# Side-chain replacements in a nanobody modelled against an ant ABCG4-like protein

The target was the ATP-binding cassette sub-family G member 4-like protein of the ant *Dinoponera quadriceps*, represented by a sequence that may be just one domain. The site centred on a helix bearing both acidic and hydrophobic side chains, with a second helix, a strand and loops nearby.

Target sequence: MSCYVMQENVVQPNLTVIEAMTFAADLKLGKRKSRFEKCVIIDEILNTLRLSASRNTTSEKLSGGEKKRLMIALELVNNPPIIFLDEPTR

Starting nanobody: QVQLVESGGGLVQAGGSLRLSCAASGSIANILRMGWYRQAPGKQRELVAAILPSGTTMYADSVKGRFTISRDNAKNTVYLQMNSLKPGDTAVYYCNLRILEDLRVLDYWGQGTQVTVSS

The predicted pose of the binder on its target:
């Protein structure tokens, strides 16, 4: 199993919205951001995408619209240019 | 362009209070949050309080119960009420605005205002 397959499983069906966002923030923002600042970043994105009420809902139980917004939310945590360079691989 | 102007800093004795203000001007859309950071000499800038468009507030443990962030949406102004100040709160305080523009997060910063708490 390659690491790319594991990265595609970031939105695993058994993870809640907050668990998925926390994992993404830890992975993509590293240790340079404090835990408090990571929590603020997560909450600002969930608020903007109207996912705050679903924070404790597992990804598999989200509506289709909520799942789409979660995928966008996970991308917004990753605002550094380095991740965009990884995206162009085919 | 967005400009942030902080005011309200100064010298205060321990146990005292100050109220910081930050006025945002310019083209402002799709606010993710407004917040206050502080930086003491020789230390990294740290987030101390944030407020979301929903009105939700969040505080670092070091300031919970003593600091209150609030916002006047009509004026795009955020405030930080600082009570029970301690010498450890001495720092330059920076206003921060985070905006979502074209699926990019943009950060804007004020020039900072000095808060000095004497023992």
């Amino acid at each position: 199993m390659s690491c790319y397959v594991m990265q595609e499983n970031v939105v695993q069906p058994n993870l809640t919205v907050i668990e998925a966002m926390t994992f993404a923030a830890d992975l993509k923002l590293g240790k340079r951001k404090s835990r408090f600042e990571k929590c603020v970043i997560i909450d600002e994105i969930l608020n903007t995408l109207r996912l705050s009420a679903s924070r404790n809902t597992t990804s598999e139980k989200l509506s289709g619209g909520e799942k789409k917004r979660l995928m966008i939310a996970l991308e917004l945590v990753n605002n550094p240019p380095i991740i965009f360079l990884d995206e162009p691989t085919r | 362009q967005v400009q942030l102007v902080e005011s309200g800093g100064g010298l205060v004795q321990a146990g005292g209070s100050l109220r910081l203000s930050c006025a945002a001007s310019g083209s402002i859309a799709n606010i993710l949050r407004m917040g206050w950071y502080r930086q003491a000499p020789g230390k990294q800038r740290e987030l101390v309080a944030a407020i979301l468009p929903s009105g939700t507030t969040m505080y670092a443990d070091s300031v919970k119960g003593r600091f209150t962030i609030s916002r006047d949406n009509a004026k795009n102004t955020v405030y930080l009420q600082m009570n029970s100040l301690k010498p450890g709160d001495t720092a330059v305080y920076y206003c921060n605005l985070r905006i979502l523009e074209d699926l990019r997060v943009l950060d804007y910063w004020g020039q900072g205002t000095q808060v000095t708490v004497s023992s």

Residues are numbered sequentially along each chain, not by an antibody scheme. All structures and effects on binding were computed, and none was measured. Each variant was built on and compared with the baseline, the best design up to that point.

In the starting model, the binder's Arg33 and Arg98 formed salt bridges with target Glu44. Binder Leu47, Ala50, Leu52, Met58 and Ala60 covered the same helix from Phe36 to Glu44, and binder Tyr37 hydrogen-bonded to target Glu37.

## 1. P53A

Variant P53A, in CDR2, was predicted to be affinity-preserving. Proline and alanine alike only grazed target Asn47, suggesting that the proline ring contributed little here. The baseline was unchanged.

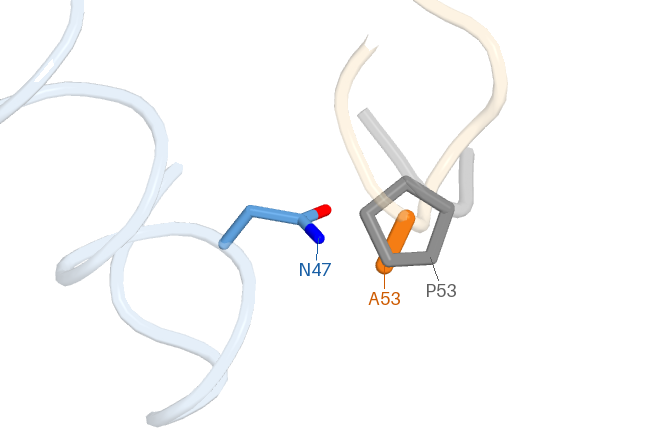
P53A beside target Asn47, with the old binder laid onto the new pose, the old side chain in gray, the new in orange and the target in blue. These views use one predicted model apiece and draw its polar contacts as dashes; the text goes by what most predictions agree on, which may be fewer bonds.

## 2. L32I

For the L32I variant, in CDR1, predicted affinity fell sharply. Leu32 had rested against target Glu44 and Thr48, whereas the isoleucine variant could not be placed with confidence. Isoleucine branches closer to the backbone, which may have crowded this spot. Leucine was retained.

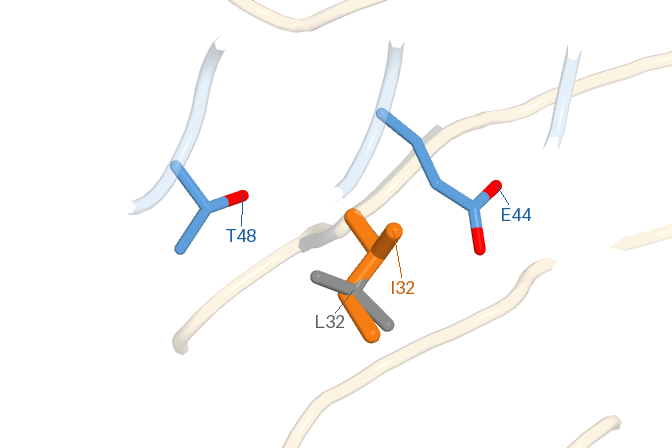
L32I with target Glu44 and Thr48, the variant laid onto the earlier pose.

## 3. L103F

In silico, the affinity of the CDR3 variant L103F declined. Leu103 had brushed target Leu76 and Asn79, but phenylalanine made no lasting contact, and binder Arg33 lost its packing against Glu44. The larger ring may have disturbed neighbouring loops, and it was not kept.

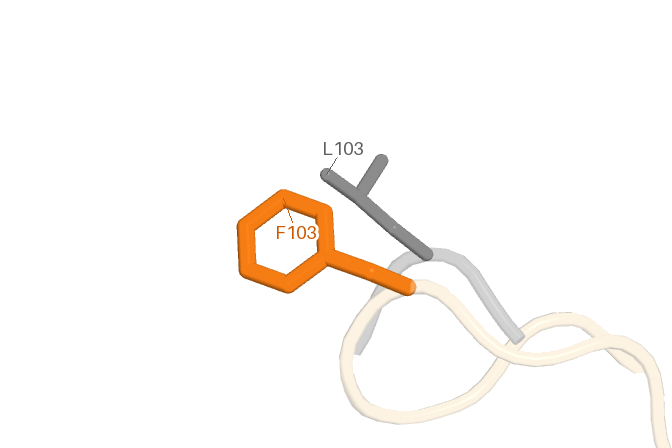
L103F, the old binder laid onto the new pose, with no target residue close enough to draw.

## 4. R98N

Variant R98N, also in CDR3, was predicted to be strongly affinity-lowering. Arg98 had lain against target Glu44 and paired with its charge, and with asparagine no reliable pose emerged. A short, neutral amide presumably could supply neither the reach nor the charge. Arginine stayed.

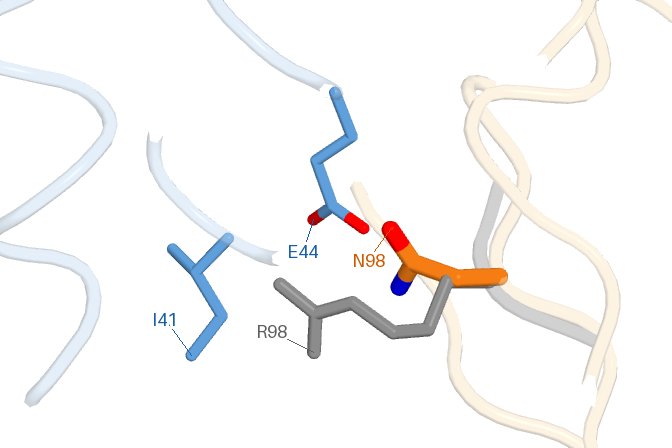
R98N with target Ile41 and Glu44, the variant laid onto the earlier pose.

## 5. V105I

For the V105I variant, in CDR3, predicted affinity rose markedly. Valine had contacted target Asn79, whereas isoleucine lay against Leu76 and Pro81 and formed a backbone-to-backbone hydrogen bond with Ile82. Binder Leu106 gained contact with Ile82, while binder Asp107 bonded to the Ile82 backbone and rested on Ile83. The longer side chain apparently helped settle CDR3 along the target strand. This variant became the baseline.

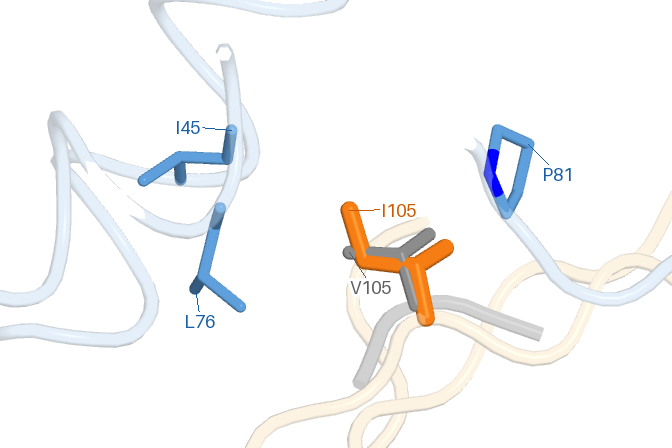
V105I with target Ile45, Leu76 and Pro81, the old binder laid onto the new pose.

## 6. Y59R

In silico, the affinity of the CDR2 variant Y59R was on par with the baseline. Both residues made only glancing contact with target Phe36, which probably explains why exchanging a ring for a charge mattered so little. Tyr59 remained.

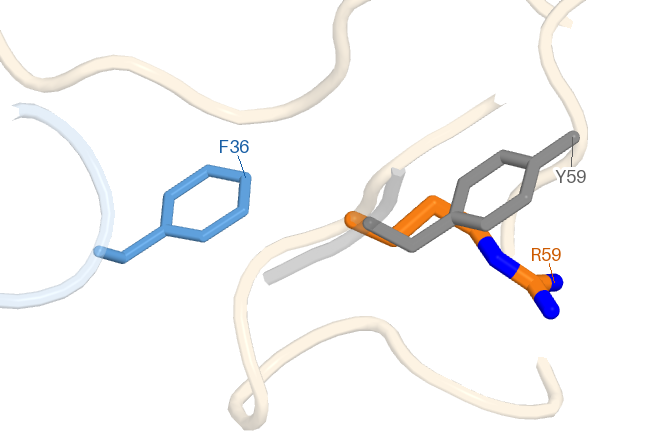
Y59R beside target Phe36.

## 7. L32M

Variant L32M was predicted to be affinity-enhancing. Methionine kept leucine's contacts with target Glu44 and Thr48 and also reached Ile45, while binder Leu100 gained contact with Thr48. A flexible, unbranched chain seemed to enter the space between these helix residues more readily than leucine or isoleucine. Met32 joined Ile105 in the baseline.

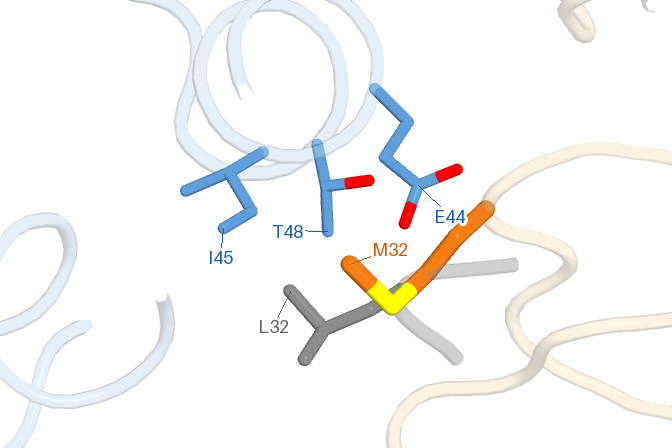
L32M with target Glu44, Ile45 and Thr48.

## 8. P53I and I105F

For the variant combining P53I and I105F, predicted affinity fell steeply. Ile53 remained marginal to target Asn47. Where Ile105 had contacted only Leu76 in this baseline, Phe105 added Ile45, Pro81 and a backbone bond with Ile82, and binder Ser54 hydrogen-bonded to Asn47. However, binder Tyr37 lost its packing on Glu37, as did Leu100 on Thr48. The added bulk may have unsettled the wider interface, but neither replacement could be blamed individually. Both were discarded.

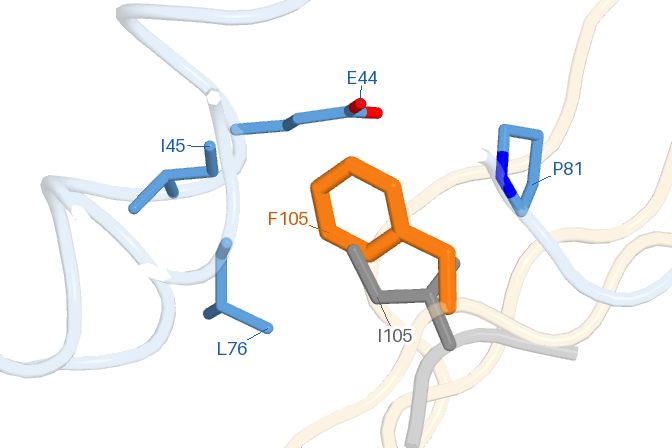
I105F with target Glu44, Ile45, Leu76 and Pro81, the old binder laid onto the new pose.

## 9. R33Y and S54L

In silico, the affinity of the R33Y and S54L double variant dropped far below the baseline, and no dependable pose was found. Arg33 had formed a salt bridge with target Glu44, whereas Ser54 had merely skirted Asn47. Loss of the charge was the likelier cause, although the replacements were not separated. Neither was kept.

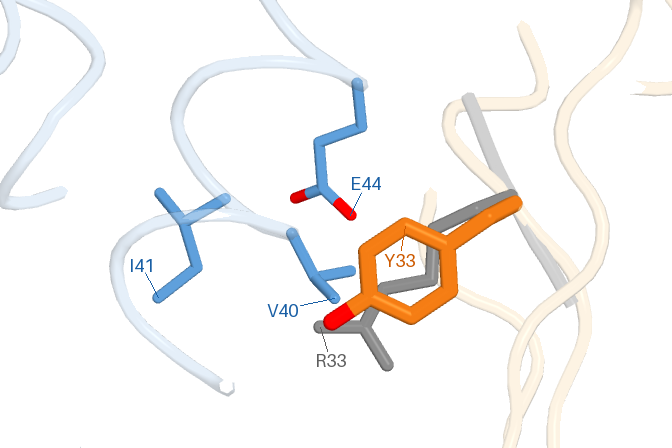
R33Y with target Val40, Ile41 and Glu44, the variant laid onto the earlier pose.

## 10. M32H

Variant M32H was predicted to lower affinity severely. Methionine had fitted against target Glu44, Ile45 and Thr48, but histidine left the binding mode uncertain. A rigid, polar ring probably suited this partly hydrophobic space poorly, consistent with a need for a pliable, nonpolar chain. Met32 was retained.

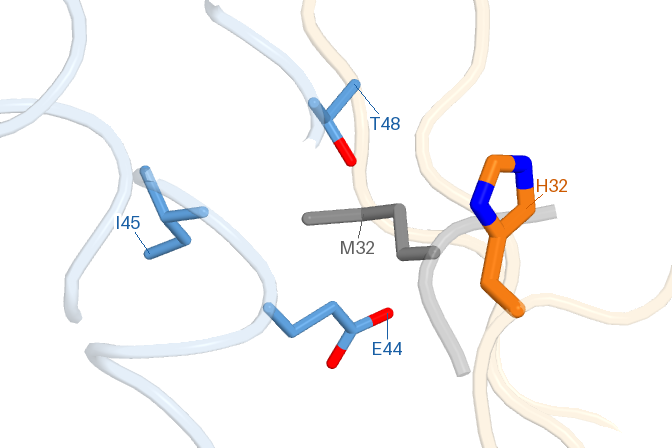
M32H with target Glu44, Ile45 and Thr48.

## 11. R33L and Y59N

For the variant carrying R33L and Y59N, predicted affinity fell sharply. Leu33 still touched target Glu44 but could not form the salt bridge, and the binder shifted position. Asn59, like tyrosine, hardly engaged Phe36. The earlier tolerance of Y59R pointed towards the loss of Arg33 as the cause, without proving it. The baseline stood.

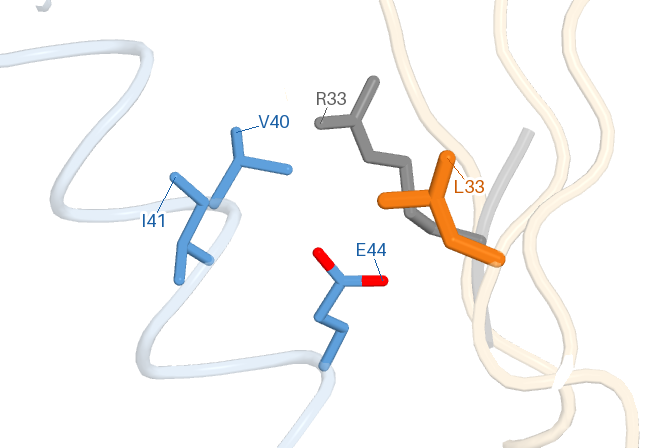
R33L with target Val40, Ile41 and Glu44.

## 12. S54D

In silico, the CDR2 variant S54D had about the same affinity as the baseline. Aspartate turned serine's faint contact with target Asn47 into a hydrogen bond. At the rim of the site, such a bond may only substitute for one made with water. Ser54 was kept.

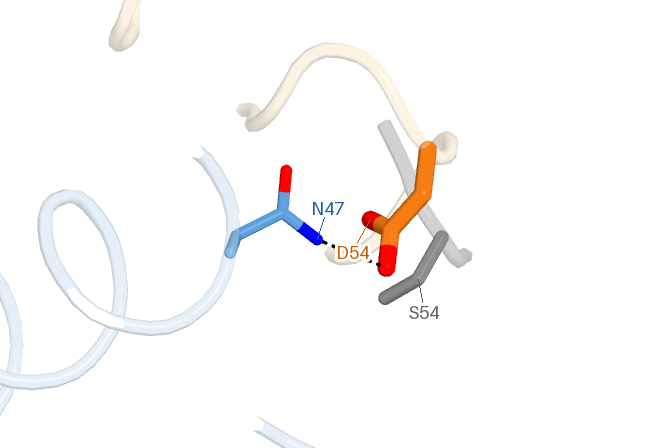
S54D beside target Asn47.

## 13. L100Y

Variant L100Y, in CDR3, was predicted to preserve affinity. Tyrosine maintained leucine's contacts with target Thr48 and Leu76 and extended to Leu49, while binder Leu103 reached Ile72. The position evidently had room for a ring, but the contacts did not explain the absence of a gain. Leu100 remained.

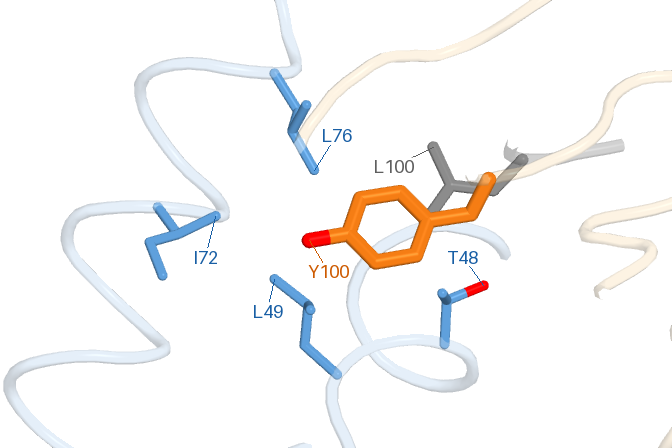
L100Y with target Thr48, Leu49, Ile72 and Leu76.

## 14. I105V

For the reversion I105V, predicted affinity stayed roughly level. Valine kept the contact with target Leu76 and added packing and a backbone hydrogen bond at Asn79. The large earlier advantage of isoleucine therefore seemed to depend on context, since Met32 was now present and Ile105 no longer showed its bond to the strand. Isoleucine was nevertheless carried forward.

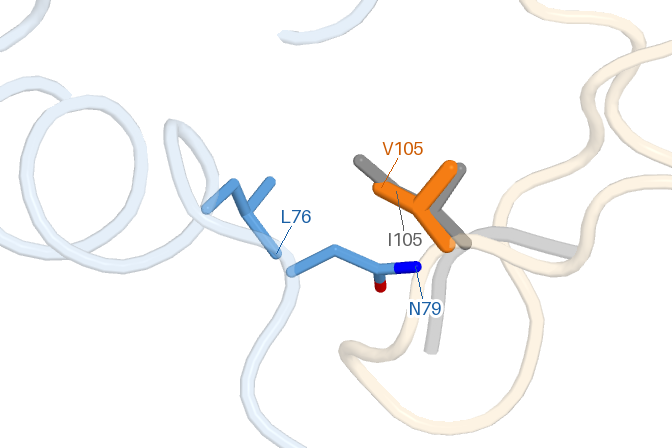
I105V with target Leu76 and Asn79.

## 15. P53G and D107E

In silico, the affinity of the variant combining P53G and D107E improved over the baseline. Gly53 stayed peripheral to target Asn47. In CDR3, Asp107 had no persistent contact in this baseline, whereas Glu107 lay on Pro81 and Ile83 and paired its backbone with Ile82 and Phe84. Binder Arg33 also gained contact with Val40, and Ser54 hydrogen-bonded to Asn47.

Glutamate's longer chain may have stabilised the strand pairing, and glycine may have relaxed CDR2, but their contributions were not isolated. Both entered the baseline.

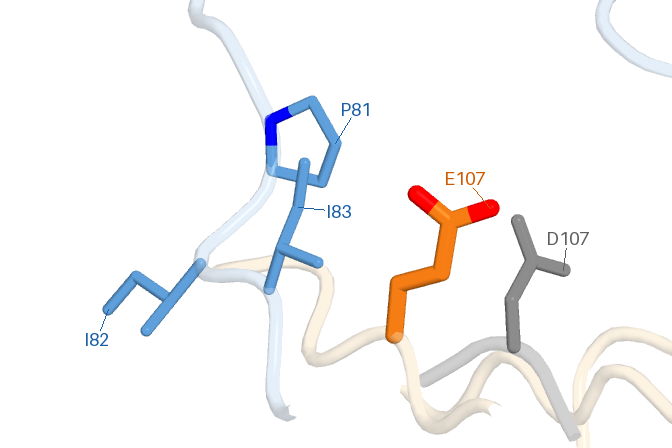
D107E with target Pro81, Ile82 and Ile83.

## 16. R104V

Variant R104V, in CDR3, was predicted to be affinity-preserving. Arginine and valine both rested against target Ile82, suggesting that this contact needed only a nonpolar surface and not a charge. Arg104 was retained.

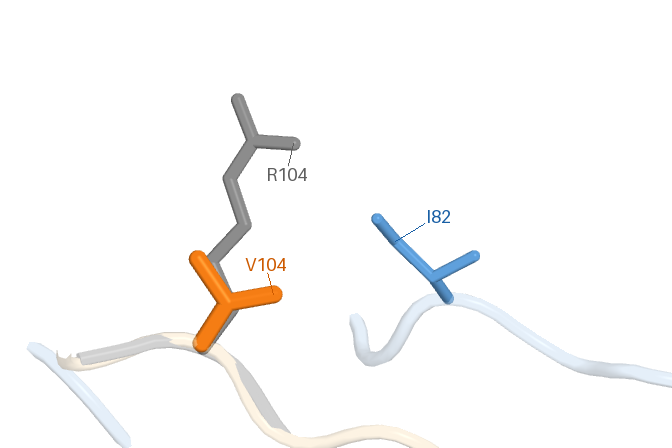
R104V beside target Ile82.

## The final design and the preferences of the target

The best design carried L32M, P53G, V105I and D107E. Its modelled interface was confident, and its predicted binding was much stronger than that of the starting nanobody.

Final nanobody: QVQLVESGGGLVQAGGSLRLSCAASGSIANIMRMGWYRQAPGKQRELVAAILGSGTTMYADSVKGRFTISRDNAKNTVYLQMNSLKPGDTAVYYCNLRILEDLRILEYWGQGTQVTVSS

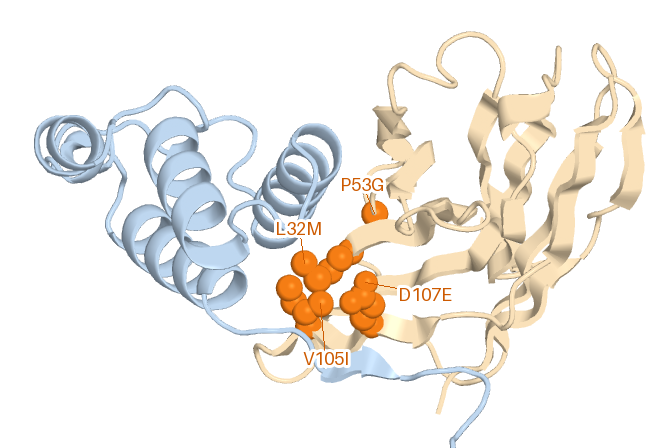
The final complex, with the target in pale blue, the binder in pale orange and side chains differing from the start as orange spheres.

On the main helix, the predictions favoured long, positive side chains at binder positions 33 and 98, both paired with target Glu44. Beside them, position 32 did best with flexible, nonpolar methionine against Ile45 and Thr48. Binder Tyr37, Leu47, Ala50, Leu52, Met58 and Ala60 covered the stretch from Phe36 to Glu44, although none was varied.

The predictions also favoured CDR3 lying along the target strand, with binder Ile105, Glu107 and framework Trp109 pairing through their backbones with Ile82 and Phe84, and Leu106 and Tyr108 adding hydrophobic cover. Position 105 suited a modest aliphatic residue near Leu76, position 100 accepted leucine or tyrosine, and glutamate at 107 was favoured together with glycine at 53. The single replacements at 53, 54, 59 and 104 made little difference.

The models argued against removing either arginine at Glu44, placing isoleucine or histidine at 32, introducing phenylalanine at 103, or enlarging 53 and 105 together.